Side-chain choices in a minibinder against a DinB-like protein

The starting design is a 79-residue minibinder that lays its first helix against a DinB-like domain-containing protein from Bacillaceae. Nothing here is measured in a lab: structures and outcomes alike are computed predictions.

Target sequence: MLFQQLSFVRMRTLAALDATREDMADVQPEGFQNTIRWNLGHIYTAQENLIHRFIGEEPTLPAHYVELFNANTNPSMWEASPPSLQELRENLAEQTERLKQTFQGRLYEEGDKPFQLGENVTFTTLAEIVNFTIWHEGLHQGTITALKRAQGEEQLFATTTKK

Starting design: SNKYTHVELALDFIIETYLNGYGLTKKEGQAIARELLQAFLDTLSKEEVEAAIEYGKKALKKPGMKFVYEYAKEYLKNQ

Along that helix, binder Glu8 forms a salt bridge with target Arg53, binder Leu9 and Phe13 meet a hydrophobic patch around target Phe115, and binder Glu16 hydrogen-bonds to target His42 and His136. The binder's second helix rests by target Gln116, while its Lys62, Pro63 and Met65 gather around target Asn72. Each substitution is made in the baseline, the best binder so far.

Binder His6, in the first helix, rests against target Lys113. What does His6Glu do?

Predicted affinity falls sharply, and His6 stays. No reliable binding pose emerges, so contacts cannot explain the loss, but a nearby lysine is evidently not enough to make an acid suitable.

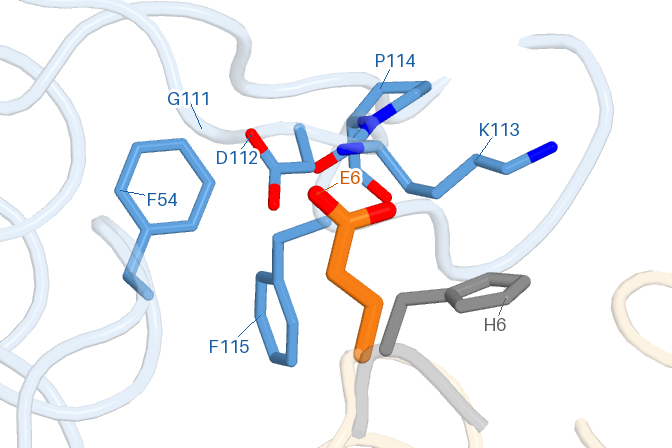
His6Glu near target Lys113 and Phe115, with the old side chain gray, the new one orange and target residues blue. Dashes in these pictures mark polar contacts in a single prediction; the description keeps to bonds found in a majority of the models.

Binder Tyr22, in the loop after the first helix, grazes target Asn34, Leu139, His140 and Thr143. How does Tyr22His fare?

Predicted affinity rises greatly, making this design the baseline. His22 lightly touches target His140 and Thr143, and binder Ile15 gains contact with target Asn72. The smaller polar ring may let the helix settle better, though these modest changes hardly explain so large a gain.

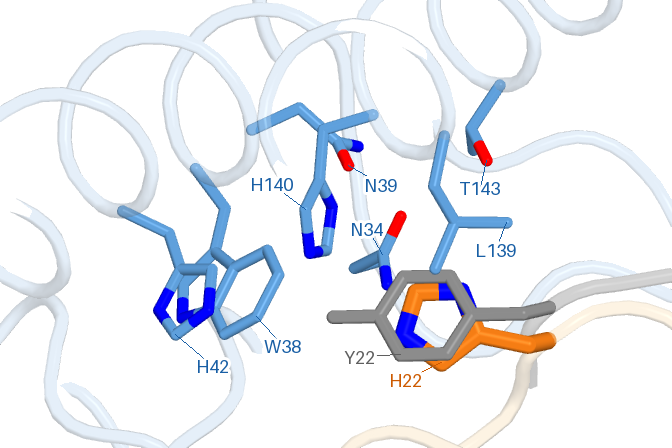
Tyr22His with target Asn34, Leu139, His140 and Thr143.

In the first helix, binder Leu9 nestles against target Arg53, Phe54 and Phe115. What follows from Leu9Ile?

The result is a large fall in predicted affinity, so leucine remains. The binder can no longer be placed with confidence. Isoleucine is equally large but branches nearer the backbone, suggesting that shape matters here as well as hydrophobicity.

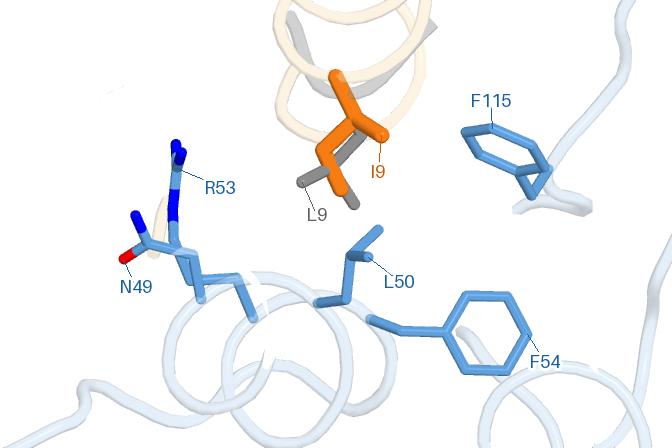
Leu9Ile with target Leu50, Arg53, Phe54 and Phe115.

Binder His22 sits just within reach of target His140 and Thr143. What happens with His22Glu?

Predicted affinity falls steeply, and the baseline keeps histidine. There is no dependable pose to inspect, but a flexible, negatively charged side chain may be a poor replacement for a mostly neutral ring.

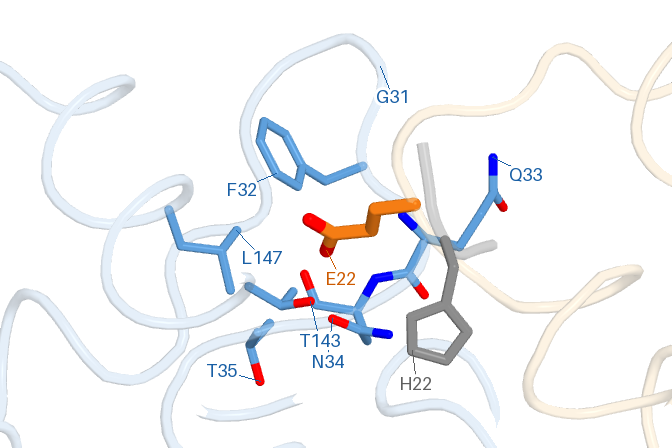
His22Glu with target Phe32, Asn34 and Thr143.

Binder His6 still leans on target Lys113. How does His6Leu compare?

This design falls in predicted affinity and is set aside. Leu6 contacts target Phe54 and Phe115, and the pose shifts: binder Tyr4 reaches target Asn49 and Arg53, while binder Ser1 loses its hydrogen bonds to target Glu57 and Glu58. Leucine may draw the helix toward the hydrophobic patch at the expense of those polar contacts.

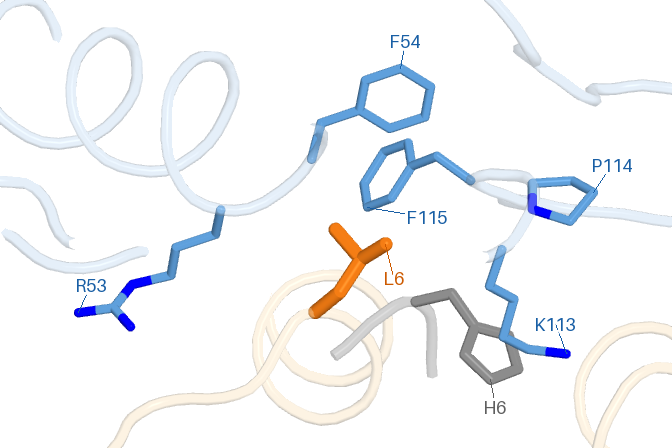
His6Leu with target Phe54, Lys113 and Phe115.

Midway along the first helix, binder Phe13 lies among target Leu117, Phe132 and Trp135. What is the effect of Phe13Tyr?

Predicted affinity falls far below the baseline, which stands. No convincing pose is found. Tyrosine adds only a hydroxyl, which probably lacks room or a hydrogen-bond partner in these nonpolar surroundings.

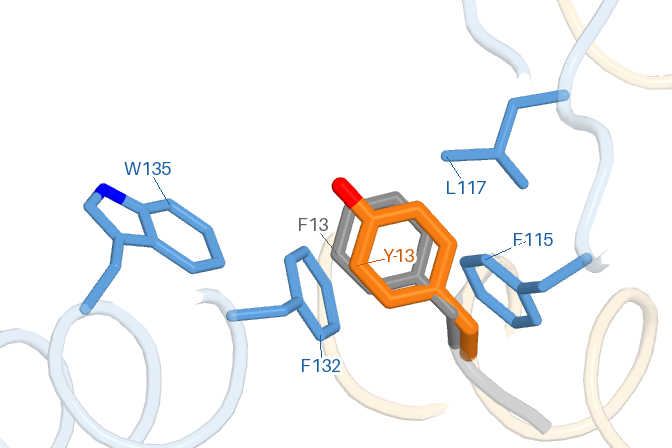
Phe13Tyr with target Phe115, Leu117, Phe132 and Trp135.

Binder Met65, in the fourth helix, lies against target Asn72. Where does Met65Thr lead?

It brings a steep fall in predicted affinity, and methionine is retained. Thr65 only brushes target Asn72. Binder Phe13 and Lys62 gain contact with target Phe115 and Met77, respectively, but binder Leu9 leaves target Phe54 and binder Glu16 loses its hydrogen bond to target His42. The short, branched threonine may lack the reach to brace this side of the interface.

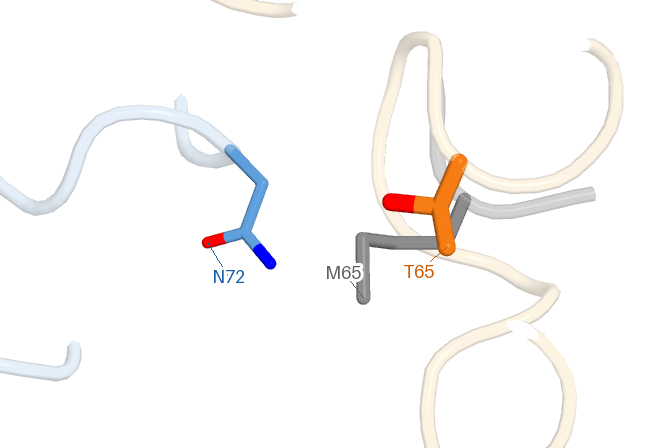
Met65Thr with target Asn72.

Binder Lys61, a loop residue, makes glancing contact with target Met77. What does Lys61Tyr change?

Predicted affinity falls heavily, so Lys61 stays. The pose becomes uncertain, and the faint original contact does not account for an effect this large.

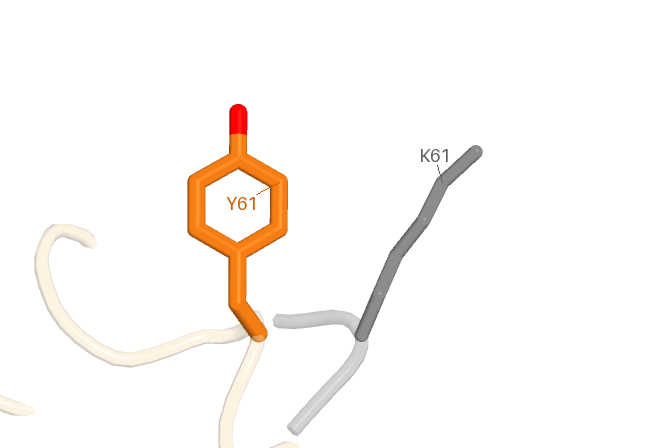
Lys61Tyr, with no target residue close enough to be drawn.

Binder His22 skims target His140 and Thr143 in the baseline. How does His22Ser turn out?

Predicted affinity falls, leaving the baseline unchanged. Ser22 has no consistent contact with the target, and binder Ile15 parts from target Asn72. Since tyrosine, glutamate and serine all trail histidine, this position seems to suit a compact polar ring.

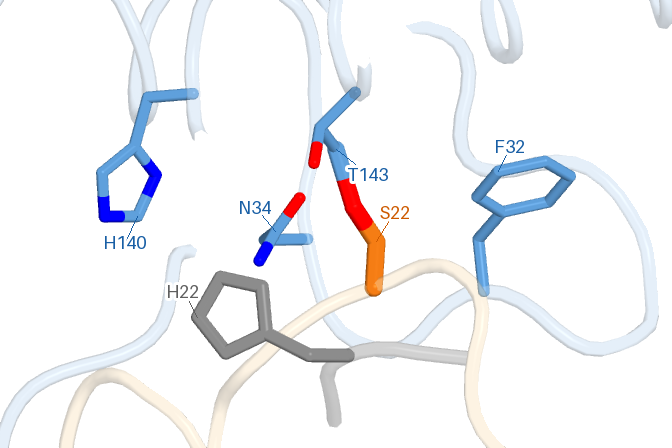
His22Ser with target Asn34, His140 and Thr143.

In the second helix, binder Ala39 scarcely meets target Leu117 and Gly118. What comes of Ala39Lys?

A large fall in predicted affinity follows, and alanine is kept. Lys39 touches the same residues just as faintly. Binder Phe13 picks up target Phe115 and binder His22 picks up target Leu139, while binder Leu9 loses target Phe54. The long, charged chain may disturb the neighboring packing, but the contacts give no clear cause.

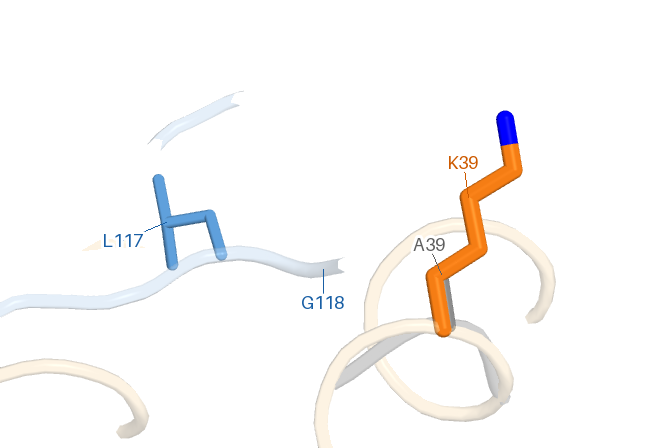
Ala39Lys with target Leu117 and Gly118.

Binder Glu16, in the first helix, hydrogen-bonds to target His42, His136 and His140 and also touches target Ala71. What does Glu16Asp do?

Predicted affinity rises, and this design becomes the baseline. Asp16 keeps those hydrogen bonds, although its close packing is limited to target His42. Binder Phe13 gains target Phe115, and binder His22 gains target Leu139. A shorter acid probably satisfies the histidine cluster while letting the helix sit more snugly.

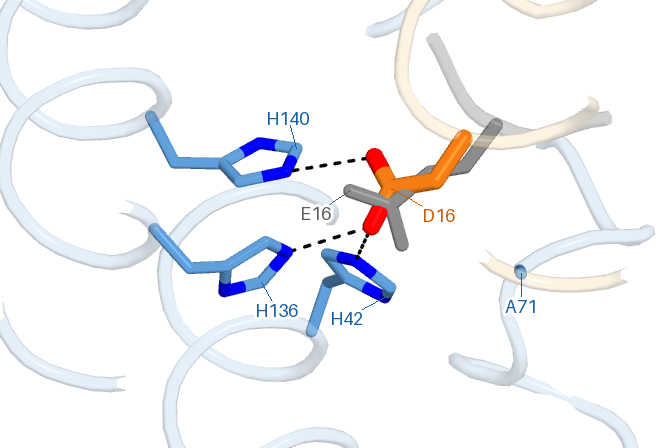
Glu16Asp with target His42, Ala71, His136 and His140.

Late in the first helix, binder Leu19 has no lasting contact with the target. How does Leu19Asn fare?

With a rise in predicted affinity, the substitution joins the baseline. Asn19 hydrogen-bonds to the backbone of target Ala71, while binder Asn20 switches from that backbone to target Asn34. Binder Ile15 replaces binder Asp12 against target Ala71, and binder Phe13 trades target Phe115 for target His136. The amide likely helps by extending the polar network where leucine's side chain cannot.

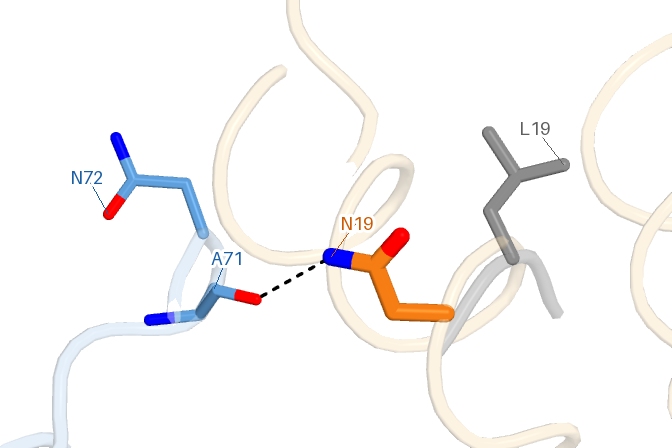
Leu19Asn with target Ala71 and Asn72.

Binder Lys62 rests on target Asn72, loop against loop. What happens with Lys62Ser?

Predicted affinity holds about level, and the baseline keeps lysine. Ser62 retains the contact and adds a hydrogen bond to the backbone of target Asn72. Binder Ser1 bonds to the backbone of target Glu57 and binder Asp12 regains target Ala71, but binder Pro63 lifts off target Asn72, Thr73 and Met77. The gains and losses plausibly cancel.

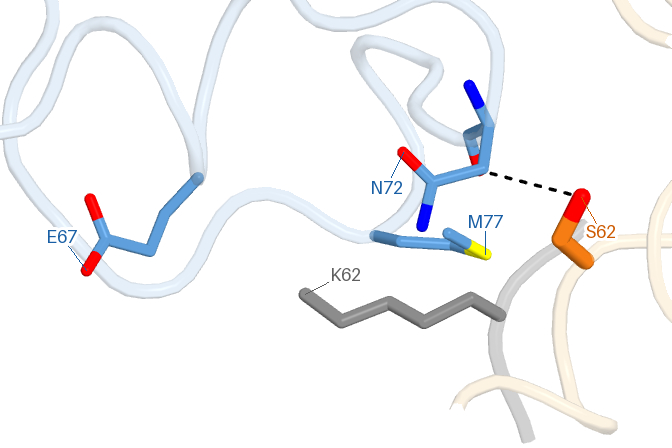
Lys62Ser with target Glu67, Asn72 and Met77.

Binder Leu9 now sits among target Leu50, Arg53, Phe54 and Phe115. What is the effect of Leu9Trp?

Predicted affinity falls sharply, and the substitution is dropped. No trustworthy pose results. The indole is probably too bulky, which, together with the isoleucine result, points to a pocket closely matched to leucine.

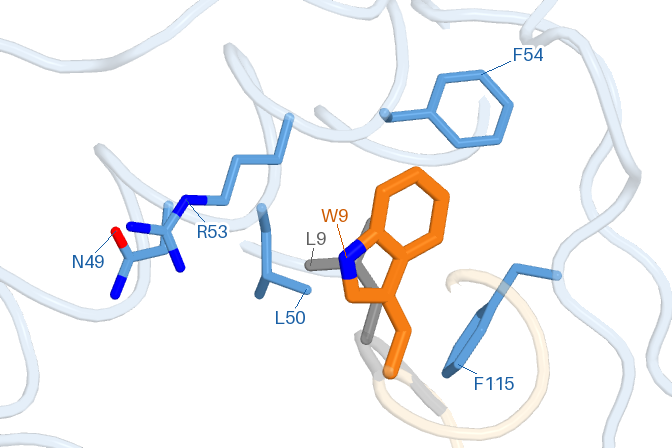
Leu9Trp with target Leu50, Arg53, Phe54 and Phe115.

Binder Glu8, in the first helix, pairs its charge with target Arg53. How does Glu8Asp compare?

Predicted affinity is essentially unchanged, so Glu8 remains. Asp8 forms the same salt bridge, perhaps because the flexible arginine can reach an acid of either length.

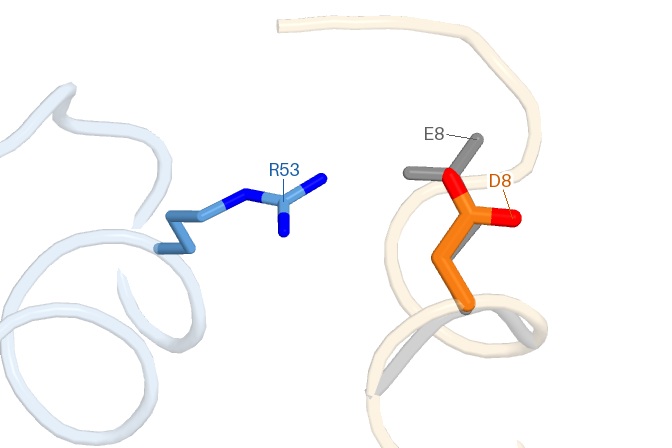
Glu8Asp with target Arg53.

The best design overall carries Tyr22His, Glu16Asp and Leu19Asn. Its interface is modelled with confidence, and its predicted affinity is far above that of the start.

Final design: SNKYTHVELALDFIIDTYNNGHGLTKKEGQAIARELLQAFLDTLSKEEVEAAIEYGKKALKKPGMKFVYEYAKEYLKNQ

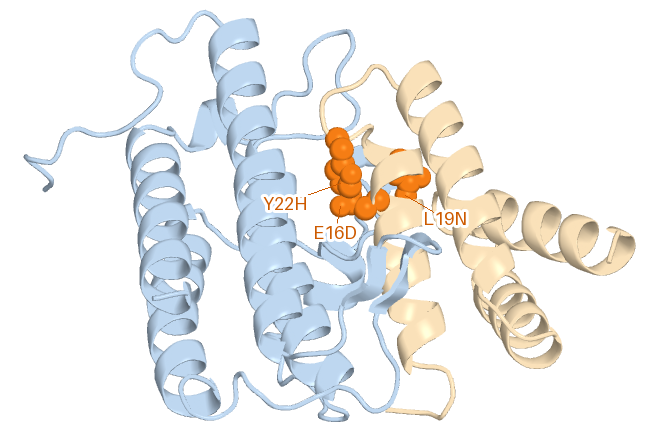
The whole final complex, with the target pale blue, the binder pale orange and the side chains that differ from the start as orange spheres.

Against this target, the predictions favor a first helix that combines closely fitted hydrophobic residues with short polar ones. Binder Leu9 fits beside target Phe54 and Phe115, and binder Phe13 against target Leu117, Phe132 and Trp135. Binder Asp16 engages the target's histidine cluster, binder Asn19 bonds to the backbone of target Ala71, and binder His22, just past the helix, sets a compact ring beside target His140. Either acid serves at binder position 8, and either lysine or serine at 62.

The predictions disfavor reshaping or enlarging binder Leu9, adding a hydroxyl to Phe13, or putting tyrosine, glutamate or serine at 22. They also favor keeping the binder's His6, Ala39, Lys61 and Met65, where every substitution tried lowers predicted affinity even though the original contacts look modest.